Nanobody variants against a TACK group OB domain protein

A tryptophan on a beta strand, with its broad aromatic ring, distinguishes this site on an OB domain-containing protein from the TACK group. The site also offers phenylalanines, tyrosines, a loop of leucines and prolines, and a few charges.

The target sequence is: MALQVRVSELKRGVKHVVVEGVVRDMGPVKEFQLPEPLEPARYATATLADDSGEIKLTLWNYDMEGVEAGKRIRVEDGYVTSFKGRLQLNVGFTGRVVLLGAT

The starting nanobody is: QVQLVESGGGLVQPGGSLRLSCAASGRDVFLGRFYLMAWFRQAPGQGLEAVATIYKSGGSIYYADSVKGRFTISRDNSKNTLYLQMNSLRAEDTAVYYCAALDGSPSPRLYWGQGTLVTVSS

Modelled complex:
Amino acid sequence: MALQVRVSELKRGVKHVVVEGVVRDMGPVKEFQLPEPLEPARYATATLADDSGEIKLTLWNYDMEGVEAGKRIRVEDGYVTSFKGRLQLNVGFTGRVVLLGAT
Amino acid sequence: QVQLVESGGGLVQPGGSLRLSCAASGRDVFLGRFYLMAWFRQAPGQGLEAVATIYKSGGSIYYADSVKGRFTISRDNSKNTLYLQMNSLRAEDTAVYYCAALDGSPSPRLYWGQGTLVTVSS
């Protein structure tokens, strides 16, 4: 069941949400080193905003493709965790990031 | 805060089968928070070897060449458990098998289980 929500409605522990917004910024791509022969895992933190607020969004590998400041995106099957006292939006195991065009 | 506990190891004859389980538990733990989960093994006197890795949606499943066609990695999200089905076991599969999970948080950590011993011997 997909629940489309505004950023201000996100709470710790919600799962299977759909969130749309504009990327305000995209932090640097970082790597987490894994035991050989596994390739390093790549991740970055973005800020996702709608007219109700902002939330940090963690993106891994393929979820980062095409994501940059100014892009409108939709997170499908997202979930919310707490990190250092702040909410984090995350892309679920079966989720994805959809780039929304202004065409 | 994440705990991984392996089970299912034991003594088995060559050609036999075992199923390893790795239960994830802890505060706010569910398998969907892990970017990847994997099985590693370490045979006596040997280095750590990646056996099988499963990535989040859209990612691949990787197997070491030595286990392809014999081992299958899988997840059961409702039970917060990772599995390794091991068929057609050989003496060289003897090792301590470890479960690992990479937390998908902005400050990621790789969690490890304590290991479970698999001995393949006549």

All structures and effects here come from computational prediction rather than measurement, so real binding may differ. Numbering runs sequentially along each chain, without an antibody scheme, and the tryptophan is target Trp60. Mutated residues always belong to the binder, whose binding loops are CDR1, CDR2 and CDR3. Each variant is compared with its parent, the best design so far, and only improvements are carried forward.

We begin with G104Y and S105K in CDR3. The Gly104 backbone hydrogen-bonds to target Trp60, while Ser105 grazes target Thr58 and Trp60. This variant is predicted to be affinity-lowering. Tyr104 meets target Tyr43, Thr58, Trp60 and Gln88 and bonds to Thr45, but the backbone bond disappears and Lys105 finds no stable partner. Binder residues 106 and 107 also lose contacts, suggesting that the added bulk displaces the loop.

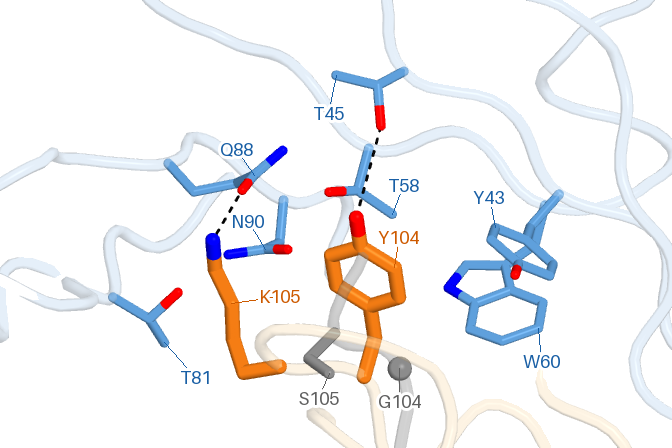
G104Y and S105K near target Tyr43, Thr45, Trp60 and Gln88, with old side chains gray, new ones orange and target residues blue. Dashes in these pictures mark polar contacts in a single prediction; the discussion ignores those that don't recur across predictions.

In CDR1, D28E changes a salt-bridge partner of target Arg12, and G32F replaces a glycine that skims target Tyr79 and Phe93. Applied together, they yield a binder modelled as roughly equivalent to the parent. Glu28 keeps the bridge, and Phe32 lies against target Lys15, His16, Tyr79, Gly92 and Phe93. The extra contact brings no evident benefit, and the parent stays.

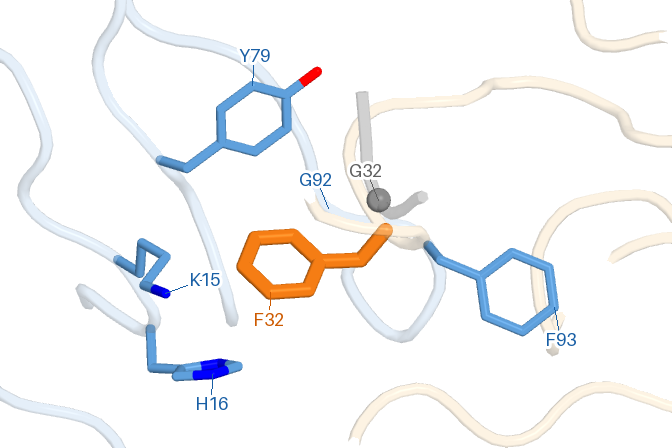
G32F beside target Lys15, His16, Tyr79 and Phe93.

L36A shortens a CDR1 leucine resting on target Leu34, and S105T adds a methyl group to the lightly engaged Ser105. Should both be made, recognition of the target is predicted to deteriorate. Ala36 has no lasting contact and Thr105 only brushes target Trp60, so lost hydrophobic packing is a plausible cause.

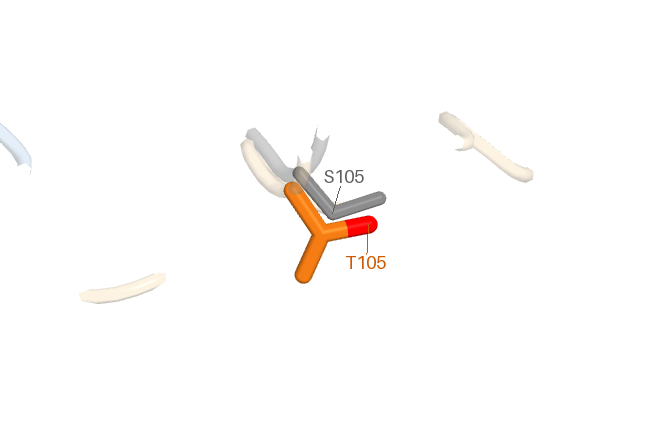
S105T, with no target residue near enough to draw.

Now take Y35F and K56R. Tyr35 in CDR1 touches target Ala41, Trp60 and Asn61, hydrogen-bonding to the last, while Lys56 in CDR2 pairs with target Asp63 and touches Phe93. Binding is expected to stay about level with the parent. Phe35 retains the packing and Arg56 the salt bridge, which suggests that the tyrosine's hydrogen bond is dispensable.

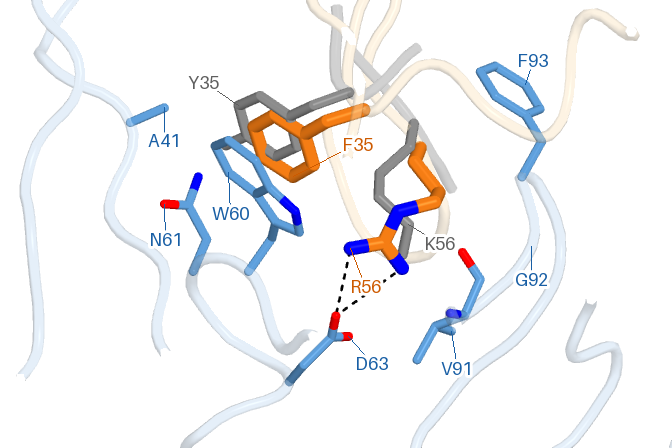
Y35F and K56R among target Trp60, Asn61, Asp63 and Phe93.

F30P replaces a CDR1 ring lying against target Lys15 and Tyr79, and R109G removes a CDR3 side chain that scarcely reaches target Phe32. After these mutations, the binder is predicted to bind more loosely. Pro30 holds neither contact, while position 109 remains marginal. The missing ring may be responsible, though both mutations could also alter loop shape.

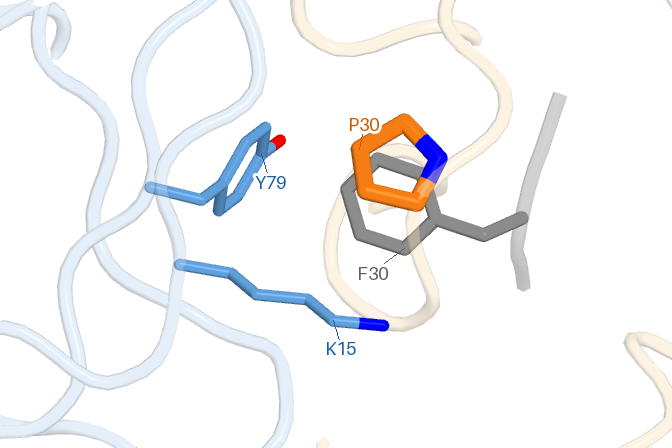
F30P beside target Lys15 and Tyr79.

R33M and S107N change a CDR1 arginine resting on target Tyr79 and a CDR3 serine resting on target Phe83. The variant is predicted to be affinity-enhancing and becomes the parent. Both contacts persist, and the Met33 backbone gains a hydrogen bond to target Tyr79. An uncharged side chain may settle more easily there, although Asn107 could also contribute.

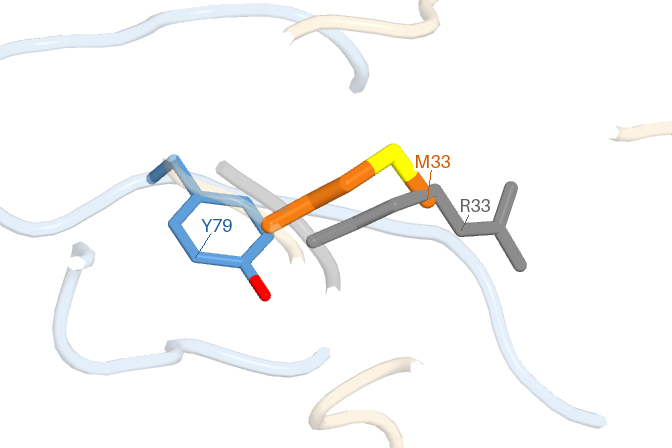
R33M beside target Tyr79.

Y35N removes the ring that meets target Ala41, Trp60 and Asn61, and S105T alters a serine in glancing contact with target Thr58, Trp60 and Asn90. Applied to this parent, they yield a tighter predicted binder, and both are kept. Asn35 touches only target Trp60, Thr105 reaches target Thr81, and binder Lys56 bonds to the backbone of target Val91 and Gly92. A smaller residue 35 may let the binder reseat. S105T also appeared in a poorer variant, so its value may depend on its neighbors.

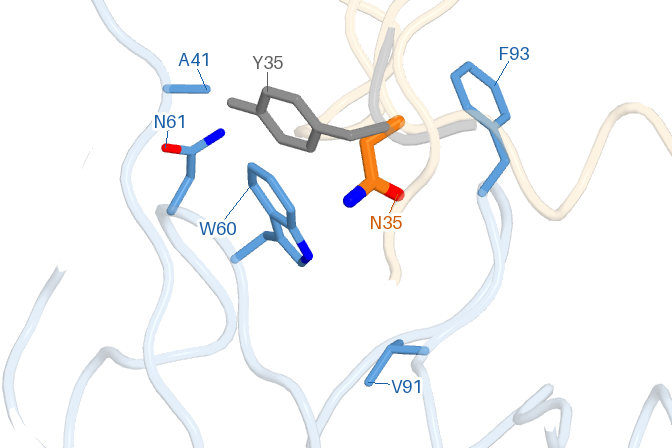
Y35N among target Ala41, Trp60, Asn61 and Phe93.

S57T alters a CDR2 serine against target Tyr62, and L102F enlarges a CDR3 leucine against target Phe32 and Trp60. Should these be made, recognition is expected to deteriorate. Thr57 keeps its contact and Phe102 adds target Leu34 and Ala41, but binder Asn35, Thr53 and Lys56 each lose an interaction. The larger ring may push them out of place.

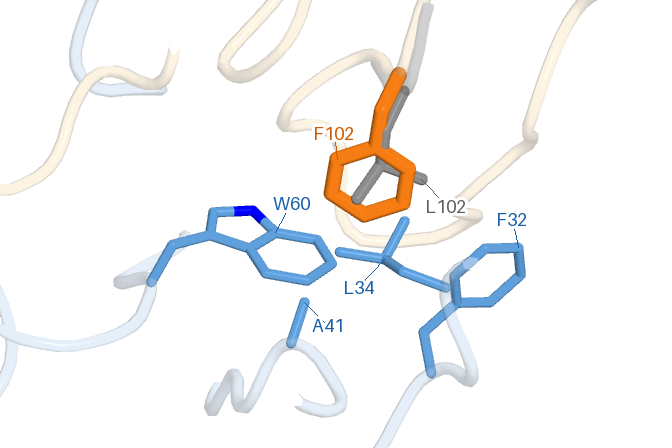
L102F among target Phe32, Leu34, Ala41 and Trp60.

F30R and F34R put charges into CDR1, where Phe30 rests on target Lys15 and Tyr79 and Phe34 grazes target Phe93. Binding is expected to decrease sharply relative to the parent. Arg34 does lie against target Phe93, but Arg30 hardly engages, and binder Lys56 loses its bonds to the target backbone. A positive side chain probably makes a poor substitute for a ring beside target Lys15.

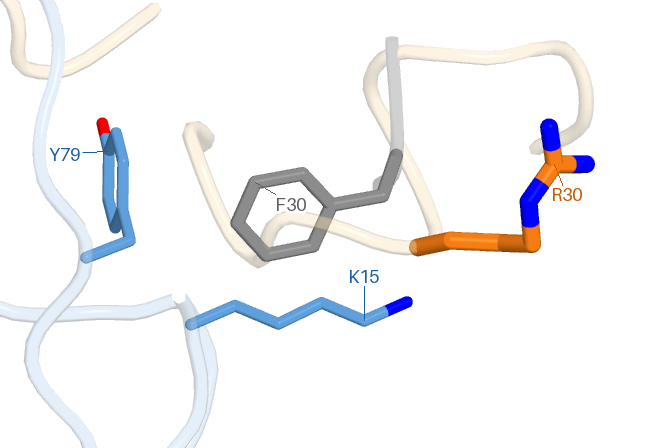
F30R beside target Lys15 and Tyr79.

F30L replaces that same ring with a branched hydrocarbon, while G104Y enlarges the glycine bonded to target Trp60. After this pair, the binder is expected to bind far more loosely. Leu30 keeps target Lys15 but loses Tyr79. Tyr104 retains the backbone bond this time and itself meets target Tyr79, while CDR2 contacts rearrange. Both variants with Tyr104 fare poorly, hinting at limited room, but neither isolates it.

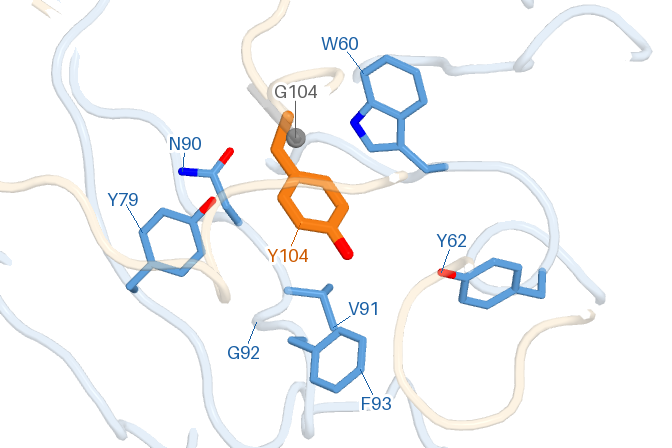
G104Y among target Trp60, Tyr79, Asn90 and Phe93.

G104P and P108A change the same glycine and a CDR3 proline nestled among target Phe32, Tyr43 and Trp60. The variant is predicted to be strongly affinity-lowering. Ala108 keeps those neighbors, but Pro104 touches target Trp60 without the hydrogen bond, and binder Thr105 leaves target Thr81. Proline lacks an amide hydrogen and restricts the backbone, so moving it within the loop plausibly distorts the fit.

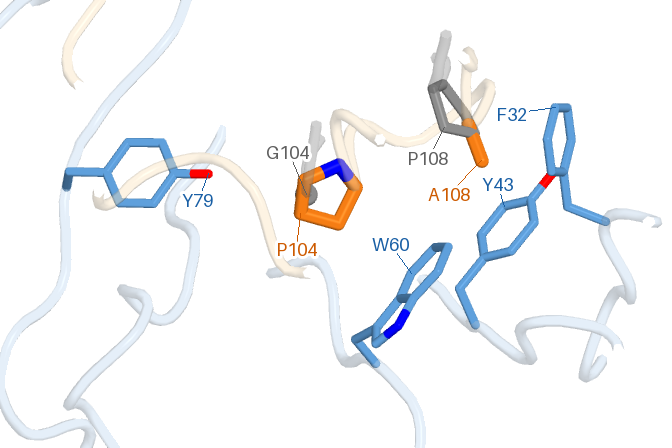
G104P and P108A near target Phe32, Tyr43, Trp60 and Tyr79.

S57M lengthens the serine on target Tyr62, and D103V replaces a CDR3 aspartate at the fringe of target Trp60. Together they yield a looser predicted binder. Met57 shifts to target Asn61 and Val103 stays peripheral, while binder Ile54 loses target Phe93 and binder Asn107 loses a hydrogen bond to target Gln88. These indirect losses may explain the decline.

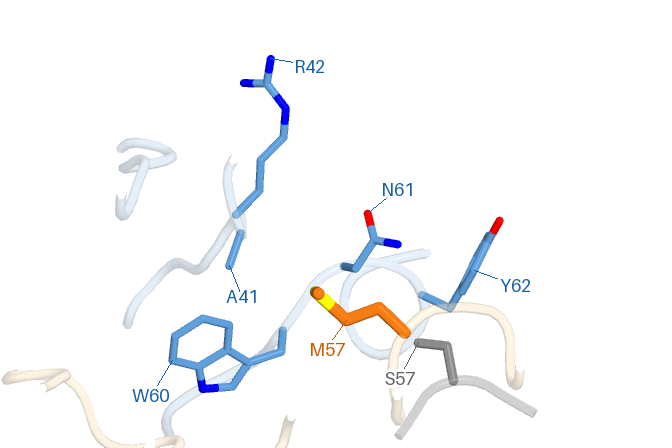
S57M near target Trp60, Asn61 and Tyr62.

M33R and N35Y restore starting residues where Met33 bonds to target Tyr79 and Asn35 touches target Trp60. Should both be made, predicted recognition deteriorates greatly. Tyr35 recovers its old contacts, but the bond to target Tyr79 goes, along with binder Lys56's bonds to the target backbone and Thr105's packing. This supports Met33 and Asn35 as a pair without dividing the credit.

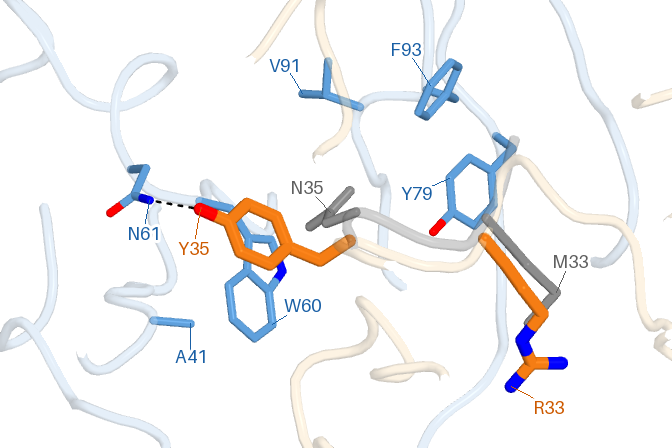
M33R and N35Y near target Trp60, Asn61 and Tyr79.

Consider K56R with N107S. Lys56 pairs with target Asp63 and bonds to the backbone of target Val91 and Gly92, while Asn107 touches target Phe83 and bonds to Gln88. Binding is expected to decrease relative to the parent. The salt bridge survives, but the bonds to target Val91 and Gln88 do not. Since Arg56 was tolerated earlier, the shorter reach of Ser107 is a reasonable suspect, though the parent has changed since then.

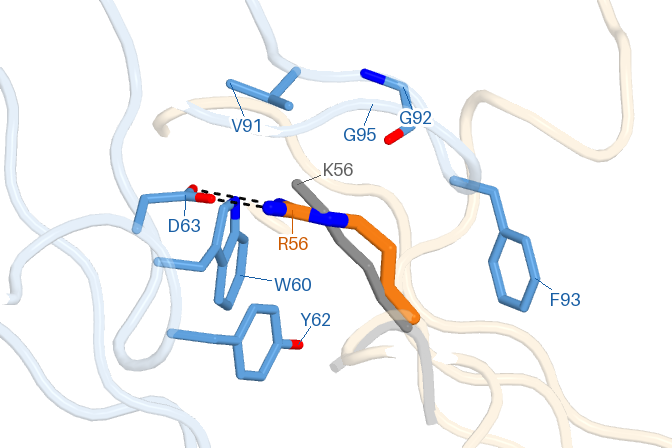
K56R beside target Asp63, Val91, Gly92 and Phe93.

Y55F alters a CDR2 tyrosine that skims target Leu38 and Phe93, and P106A replaces a CDR3 proline against target Thr58 and Gln88. After these mutations, the binder is predicted to bind tighter, and it becomes the parent. Phe55 remains peripheral. The Ala106 backbone bonds to target Thr58, and binder Thr105 gains a backbone bond to target Trp60 and contact with Asn90. Removing the proline ring may free the loop to form these bonds, although Y55F could share the credit.

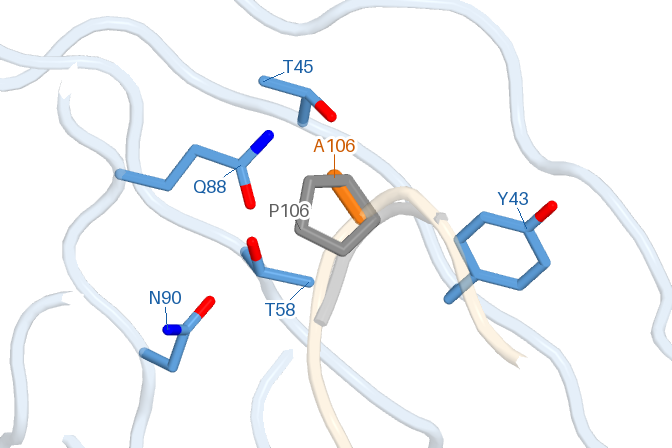
P106A near target Tyr43, Thr58, Gln88 and Asn90.

F34I changes the ring grazing target Phe93, and A106Y enlarges the alanine bonded to target Thr58. The variant is modelled as strongly affinity-lowering. Ile34 stays marginal. Tyr106 spreads over target Lys30, Tyr43, Ala44, Thr45 and Thr58, and its backbone bond switches to Gln88. Binder Asp28 loses its salt bridge, suggesting that accommodating the tyrosine shifts the whole nanobody.

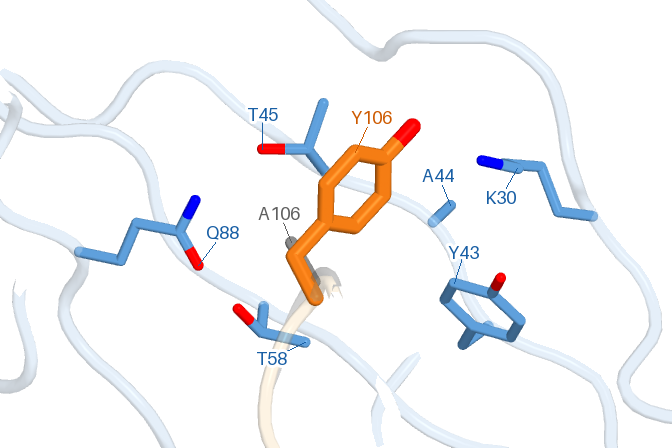
A106Y among target Lys30, Tyr43, Thr58 and Gln88.

A106P returns proline to the position on target Thr58, and P108G removes the ring among target Phe32, Tyr43 and Trp60. Applied together, they yield a much looser predicted binder. Pro106 bonds through its backbone to target Tyr43 instead, Gly108 merely brushes target Phe32, and binder Thr105 loses its bond to target Trp60. Lost aromatic packing and an altered backbone probably both count.

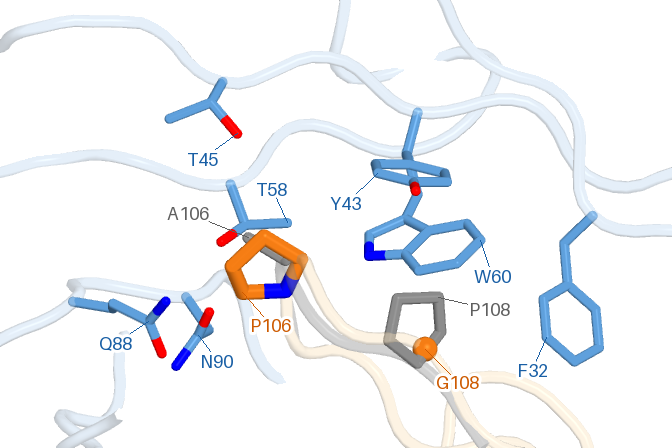
A106P and P108G near target Phe32, Tyr43, Thr58 and Trp60.

The best design therefore carries R33M, Y35N, Y55F, S105T, P106A and S107N. It is predicted to bind far better than the start, and its interface is modelled with confidence.

Its sequence is: QVQLVESGGGLVQPGGSLRLSCAASGRDVFLGMFNLMAWFRQAPGQGLEAVATIFKSGGSIYYADSVKGRFTISRDNSKNTLYLQMNSLRAEDTAVYYCAALDGTANPRLYWGQGTLVTVSS

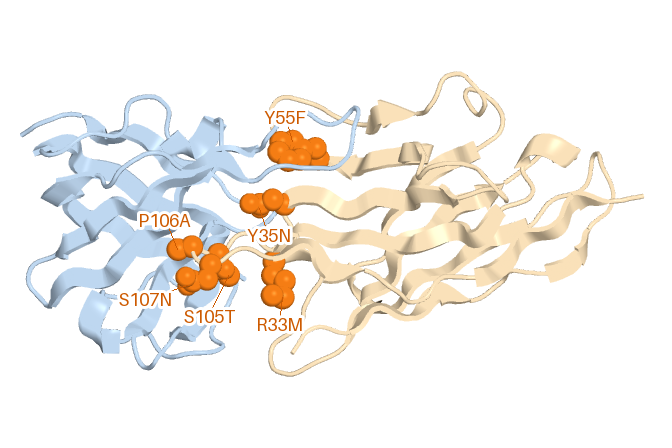
The final complex, with the target pale blue, the binder pale orange and side chains that differ from the start as orange spheres.

The predictions favor a CDR3 that brings its backbone close to target Trp60 and Thr58, using small residues such as Gly104, Thr105 and Ala106. Alongside them, binder Asn107 supplies an amide for target Gln88, while nonpolar Leu102, Pro108 and Leu110 cover target Phe32 and its neighbors. In CDR1 they favor an aromatic ring at 30 and methionine at 33 against target Tyr79, a compact asparagine at 35, and an acid at 28 facing target Arg12. In CDR2, Lys56 serves both target Asp63 and the nearby backbone.

Because the mutations come in pairs, the cautions are inferences: avoid large rings at binder positions 102, 104 and 106, proline at 104 or 106, and removal of Phe30 or Pro108. On this surface, a larger side chain often touches more of the target yet lowers predicted binding, as hydrogen bonds and packing are lost around it.